The target is the LtfC/p132/Gp6 beta-sandwich domain-containing protein from Gordonia sp.

Target sequence: MAGHRPAHEALILSRGADFVHSWTIADLDPDLDPAVVARIEFARNPATTAAVITTWTASEITARTIAFRQESAVCDALPAGLRYRLMLTVPQTGDDLDICLAVGNVHRIQ

Starting nanobody, numbered sequentially along the chain: QVQLQESGGGLVQAGGSLTLSCAVSGLTSSLSAVGWFRQAPGKEREFVAAINLEVGTKYYTDSVKGRFTISRDNAKNTVFLQMNSLKPEDTAVYYCAAIRKDSTLRPMRPDAYGYWGQGTQVTVSS

Folding the sequences together gives this model.
Amino acid sequence: MAGHRPAHEALILSRGADFVHSWTIADLDPDLDPAVVARIEFARNPATTAAVITTWTASEITARTIAFRQESAVCDALPAGLRYRLMLTVPQTGDDLDICLAVGNVHRIQ
Amino acid sequence: QVQLQESGGGLVQAGGSLTLSCAVSGLTSSLSAVGWFRQAPGKEREFVAAINLEVGTKYYTDSVKGRFTISRDNAKNTVFLQMNSLKPEDTAVYYCAAIRKDSTLRPMRPDAYGYWGQGTQVTVSS
């Protein structure tokens, strides 16, 4: 099997709460440079076939972690029935690499 | 042309705090990122922190995450490095640097940075 396999995990939102979460970057090729952009893309259908409705940009990036902080009002405004993809852009000579690190459903807890 | 001027260095006891400032002047709209590097005696220059000027993403080396905070004052074209819980191993000359928009954005690589300040000494005594 070829290619990086994204993690499958739900993205958890609580009504009225900020979204504050970090992904640990494990098992990426250690020869790759750290990510320069990380984003969460939201769509209704599986990410490979659906238009992106909205995108959140990472608040912090280190060699080992990617962190997001999103305000509760923005989180509460997301429609139901979304899936997400965590996408990284990693620089290299020539074209940058786009890597999908995680995918899953957006799960709202009330 | 872009010029970078660091300030705020000095001597502090372990566990203390310092704020470094980097005043950025000139054609600042041509920059994609501002970062901080440090060089201790006998060691290579190493990445500390950076901020993406367009989207606001902050980058940190692992050893300073949670202790150092990079921030920006857009009105004054100034980038700050708040250094808390300082340790003797943080002792170094700290350099402010900037990446041009027409360069590859590699915030943690010194060779991505086209503009450099003169450096400011930070000394943390035990």

All structures are modelled, and each gain, loss or tie in binding is computed rather than measured.

The first trial takes the starting nanobody as the reference and replaces Y to W at position 59 and R to G at position 106. Y59, in CDR2, hydrogen-bonds to the backbone of target V36 and lies against target V36 and I61. R106, in CDR3, forms a salt bridge with target D33 and touches P91. The variant comes out behind in the prediction. W59 keeps both hydrophobic contacts but bonds to the backbone of target A35 instead, while G106 loses the salt bridge and binder L105 leaves target V36. Either replacement could be responsible.

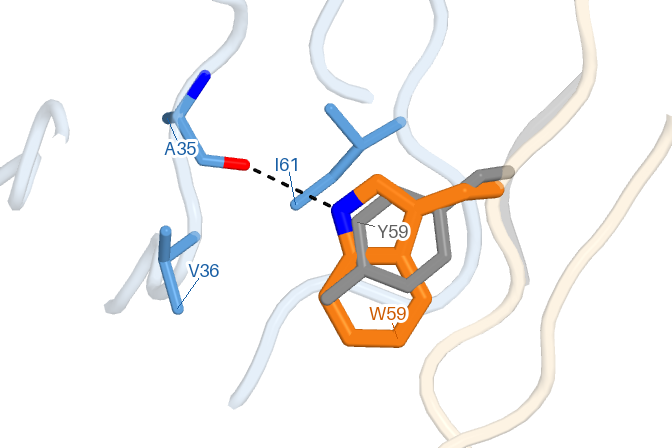
Y to W at position 59 near target A35, V36 and I61, with the old side chain gray, the new one orange and target residues blue. Dashes in these pictures mark polar contacts in a single prediction; a bond that most other predictions lack is treated as absent in the text.

Next, Y to K at position 59 alone replaces the ring lying against target V36 and I61. This is expected to reduce affinity sharply, and no reliable binding arrangement emerges. A flexible, charged chain probably suits this hydrophobic patch poorly.

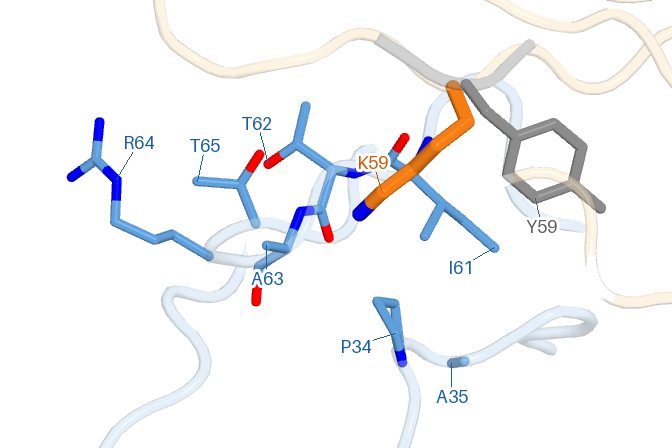
Y to K at position 59, overlaid on the reference's pose near target P34, A35 and I61.

The third trial combines V to F at position 55, which touches target T57, with Y to L at position 59, beside target V36 and I61. The pair falls far behind in the prediction, and its placement is uncertain. Leucine cannot supply the tyrosine's hydrogen bond, although the bulkier F55 may also contribute.

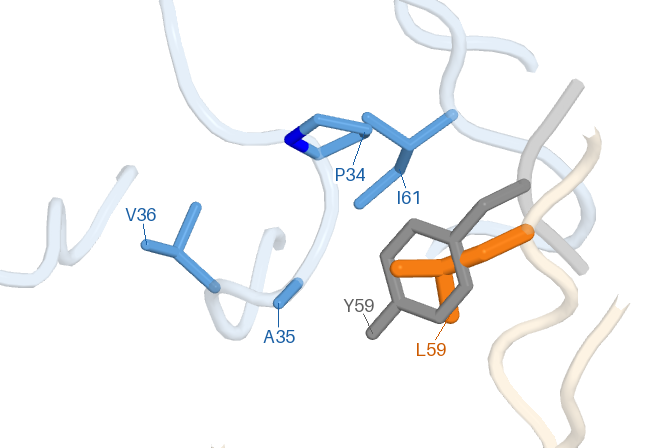
Y to L at position 59, with target P34, A35, V36 and I61.

K to R at position 58, Y to V at position 59 and R to H at position 106 follow together. K58 pairs backbone to backbone with target S59 and I61, Y59 covers target V36, and R106 bridges to target D33. Predicted affinity drops steeply. With no dependable model of the complex, the loss cannot be assigned to one replacement.

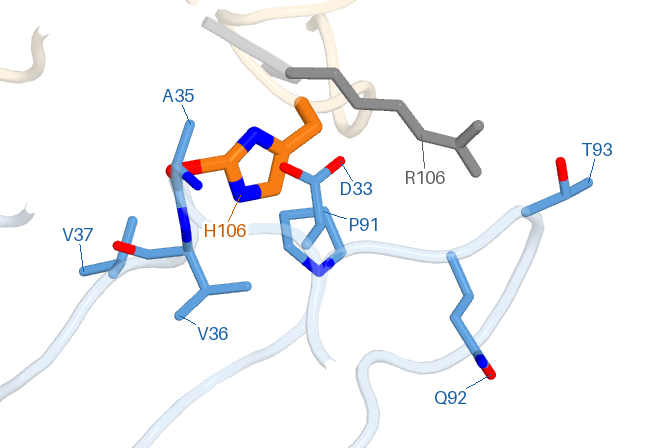
R to H at position 106, with target D33, V36 and P91.

K to L at position 58 alone alters a residue that holds target S59 and I61 through its backbone. The variant comes out ahead in the prediction and becomes the reference. The backbone bonds persist, binder K65 gains a salt bridge with target E60, and binder L105 loses contact with target V36. Removing the lysine may leave E60 freer to pair with K65, though the link is uncertain.

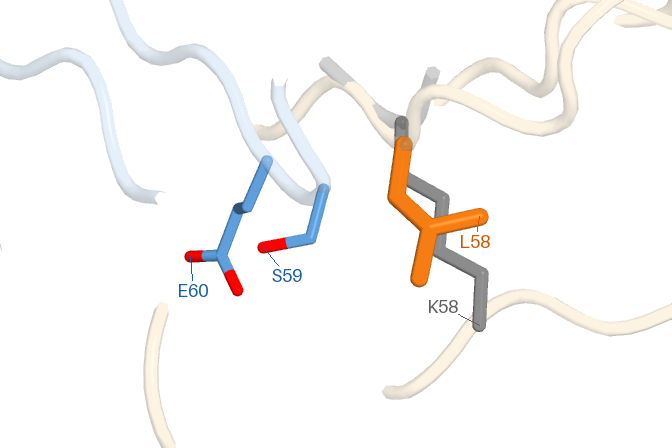
K to L at position 58, with target S59 and E60.

The next trial makes G to H at position 56, L to F at position 58 and Y to I at position 59. G56 only grazes target S59, L58 supplies the backbone pairing, and Y59 contacts target V36 and I61. A large reduction in affinity is expected. H56 finds no lasting partner, F58 preserves the pairing, and I59 touches only target A35. Losing the tyrosine's contacts is the likeliest cause.

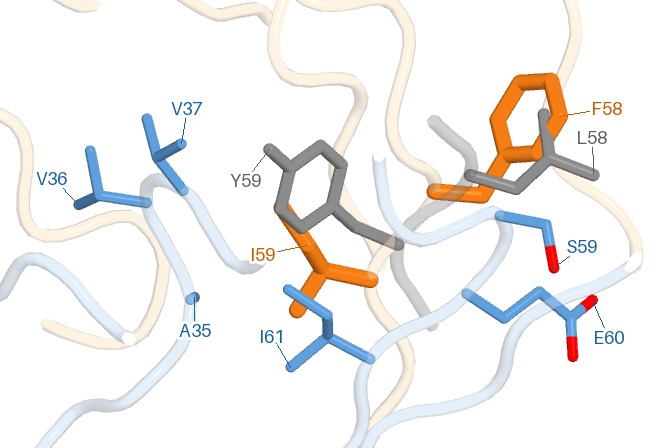
L to F at position 58 and Y to I at position 59, with target A35, V36, S59 and I61.

V to T at position 55, L to G at position 58 and Y to W at position 59 alter the residues meeting target T57, S59 and V36, respectively. The design lands far behind in the prediction, with no convincing placement. Glycine may loosen the paired strand, compounding any cost of tryptophan.

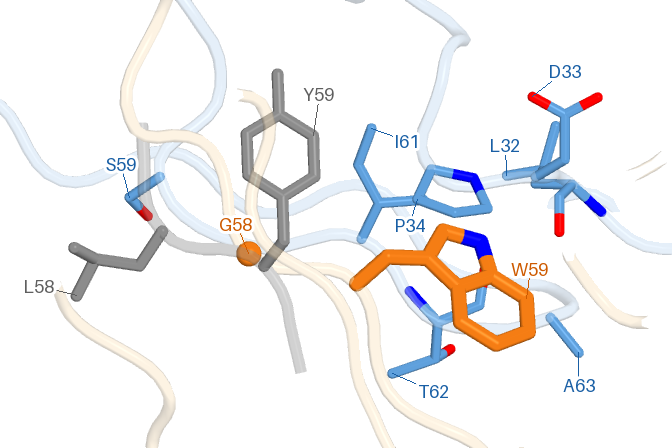
Y to W at position 59 and L to G at position 58, with target P34, S59 and I61.

Another trial joins T to N at position 57, Y to R at position 59 and P to I at position 107. Binder T57 bonds to the backbone of target A58 and touches A58 and I61, while Y59 and P107 both rest on target V36. Affinity is expected to fall greatly. The model settles on no clear arrangement, plausibly because two contacts with V36 are disturbed at once.

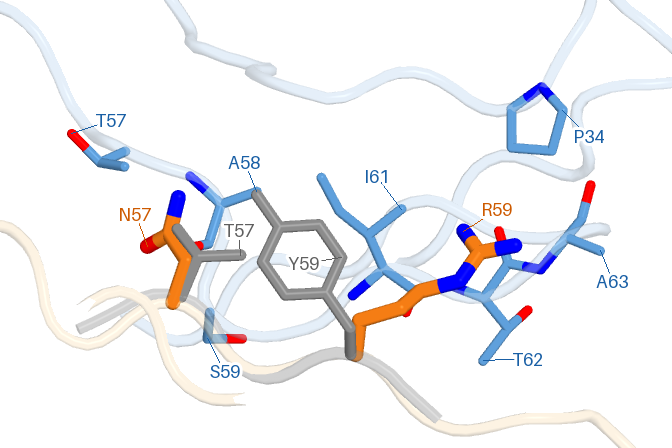
T to N at position 57 and Y to R at position 59, overlaid on the reference's pose near target A58, S59 and I61.

In CDR3, M to F at position 108 accompanies A to G at position 112. M108 lies against target P34, I61 and T62, whereas A112 has no stable target contact. The pair is expected to enhance affinity and is carried forward. F108 meets the same three residues, and G112 stays uninvolved. A rigid ring may fill this site better, but an indirect effect of glycine on the loop cannot be excluded.

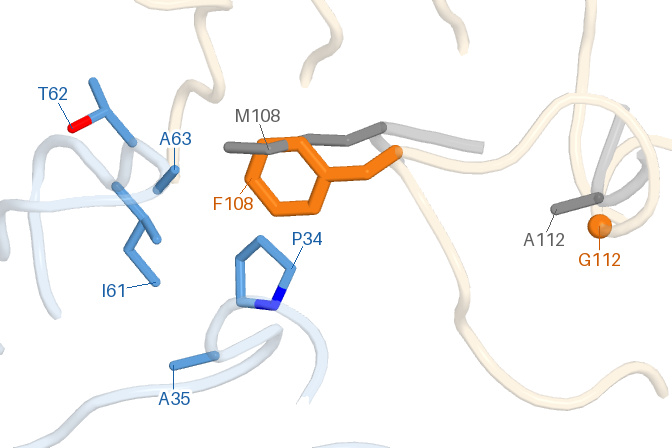
M to F at position 108 and A to G at position 112, with target P34, I61 and T62.

Y to R at position 59 is then tried alone, at the contact with target V36 and I61. It comes out far behind in the prediction and yields no trustworthy complex. As with lysine, a positive charge appears a poor substitute for the phenol ring.

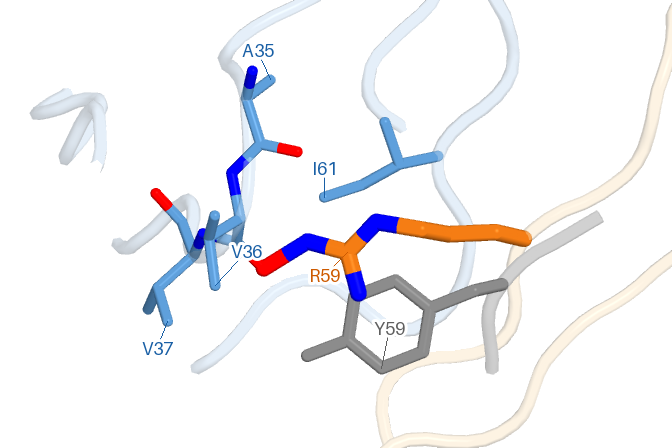
Y to R at position 59, with target A35, V36, V37 and I61.

Three neighbors change next: T to R at position 104, L to Y at position 105 and R to W at position 106. In the current reference, T104 brushes target D96, L105 again touches target V36, and R106 contacts target P91 and bridges to D96. This design moves ahead in the prediction and is the new reference. R104 takes over the D96 salt bridge and bonds to the backbones of target Q92 and G94. Y105 covers target V36 and V37, W106 lies against target D33, P91 and Q92, and binder F108 now reaches target V36. The set probably helps by adding aromatic surface while keeping the charge pair.

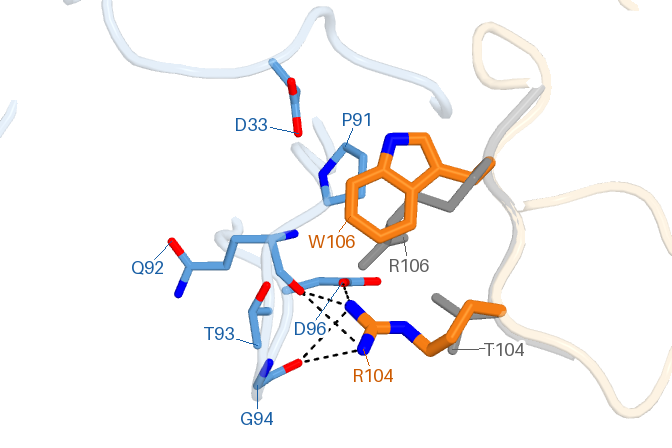
R to W at position 106 and T to R at position 104, with target D33, P91, Q92, G94 and D96.

P to K at position 107 and F to N at position 108 replace two residues touching target V36, with F108 also covering P34, I61 and T62. The expected result is much lower affinity. K107 makes only glancing contacts, N108 touches just target D33 and P34, and binder Y105 loses both target valines. Despite a few new contacts elsewhere, the polar pair seems to disrupt the hydrophobic cluster.

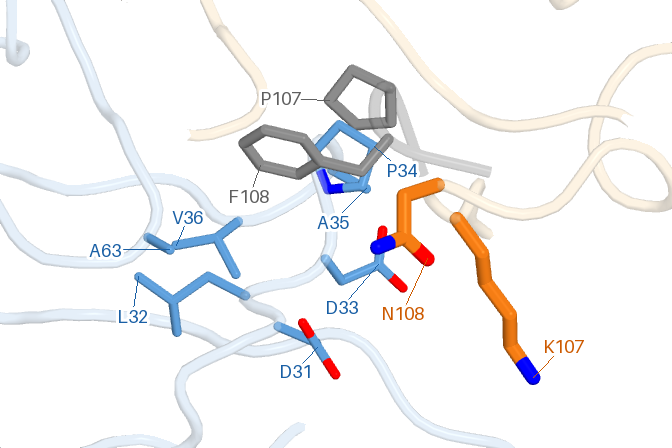
F to N at position 108 and P to K at position 107, with target D33, P34 and V36.

Y to K at position 105, which covers target V36 and V37, is paired with R to K at position 109, which bridges to target D33. The prediction puts this variant far behind. Each lysine scarcely reaches the old partner, and binder R104 and W106 lose their contacts with target Q92. The loss of both the ring and the salt bridge is a likely explanation.

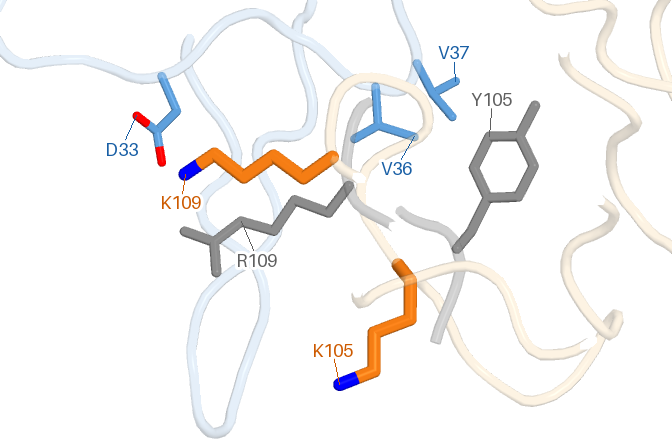
Y to K at position 105 and R to K at position 109, with target D33, V36 and V37.

G to S at position 56, L to K at position 58 and F to Y at position 108 come next. G56 skims target S59, L58 pairs with the target backbone, and F108 covers target P34, V36, I61 and T62. The combination is expected to reduce affinity. S56 and K58 keep their predecessors' contacts, but Y108 bonds to the backbone of target A35 and leaves I61 and T62. That shift, the restored lysine or both may explain the decline.

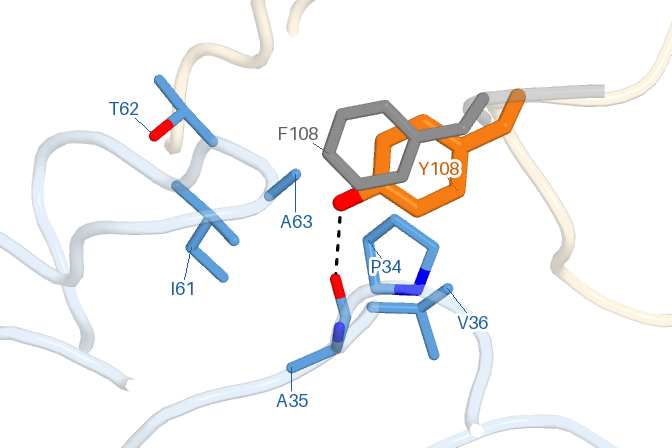
F to Y at position 108, with target P34, A35, V36, I61 and T62.

Another set comprises L to V at position 58, R to K at position 104 and W to Y at position 106. L58 pairs with target S59 and I61, R104 engages target Q92, G94 and D96, and W106 meets target D33, P91 and Q92. The prediction is roughly a tie, so the reference stays. V58 keeps the pairing and touches target E60, K104 reproduces the arginine's bonds, and Y106 retains only P91. Preserved charge and ring character may be enough here.

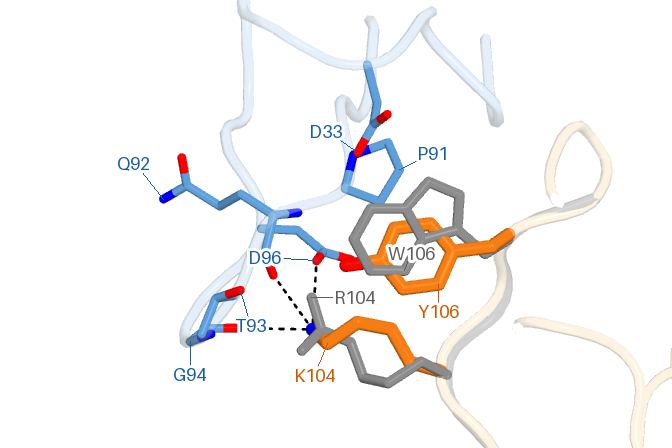
R to K at position 104 and W to Y at position 106, with target D33, P91, Q92, G94 and D96.

G to S at position 56 is tried alone, where glycine hardly reaches target S59. Expected affinity is essentially unchanged, and the replacement is not kept. Serine is just as peripheral, suggesting that it contributed little to the earlier decline.

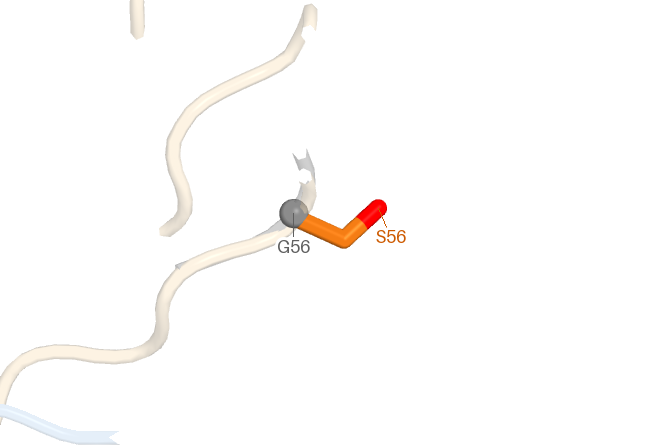
G to S at position 56, with no target residue close enough to be drawn.

F to R at position 108 replaces the ring against target P34, V36, I61 and T62. The variant trails far behind in the prediction. R108 keeps P34 and T62 but loses the packing against V36 and I61. It bonds to the I61 backbone, while binder Y60 loses its own bond there. This site appears to favor a nonpolar side chain.

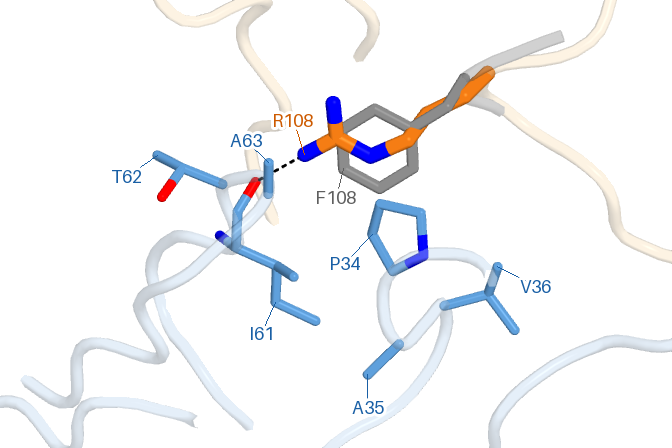
F to R at position 108, with target P34, V36, I61 and T62.

L to F at position 58 alone changes the residue paired with target S59 and I61. It comes out about level in the prediction and is not adopted. The backbone bonds survive, consistent with a position that accepts several hydrophobic shapes.

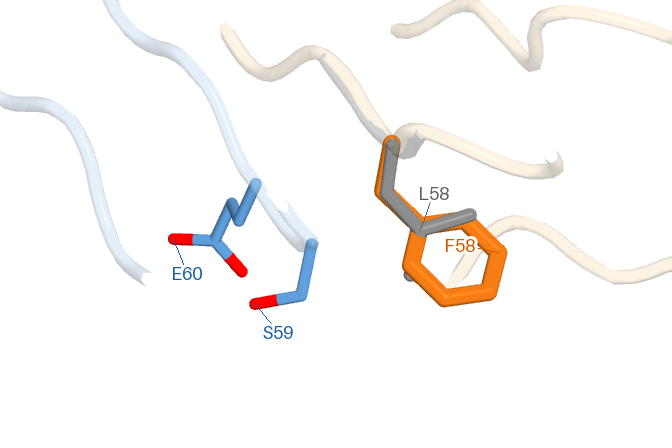
L to F at position 58, with target S59 and E60.

The best design carries L58, R104, Y105, W106, F108 and G112. It comes out far ahead of the starting nanobody in the prediction, with a confidently modelled interface.

Its sequence: QVQLQESGGGLVQAGGSLTLSCAVSGLTSSLSAVGWFRQAPGKEREFVAAINLEVGTLYYTDSVKGRFTISRDNAKNTVFLQMNSLKPEDTAVYYCAAIRKDSRYWPFRPDGYGYWGQGTQVTVSS

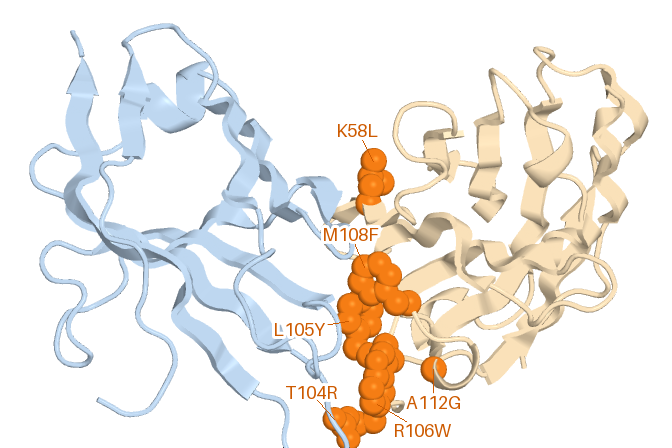
The whole final complex, with the target pale blue, the binder pale orange and side chains that differ from the start as orange spheres.

For this target, the predictions favor a binder strand that pairs with target S59 and I61 through positions 58 and 60, with a hydrophobic residue at 58 and framework K65 bridging to target E60. Binder Y59, Y105, P107 and F108 form a cluster around target V36. Tyrosine at 59 supplies both packing and a hydrogen bond, and every design that replaces it falls behind. Around the cluster, the predictions favor arginine or lysine at 104 for target D96, an aromatic ring at 106 against target P91, and arginine at 109 for target D33. They disfavor charge at 59 or 108 and, on the evidence of combined replacements only, lysine at 105 or 107 and asparagine or tyrosine at 108.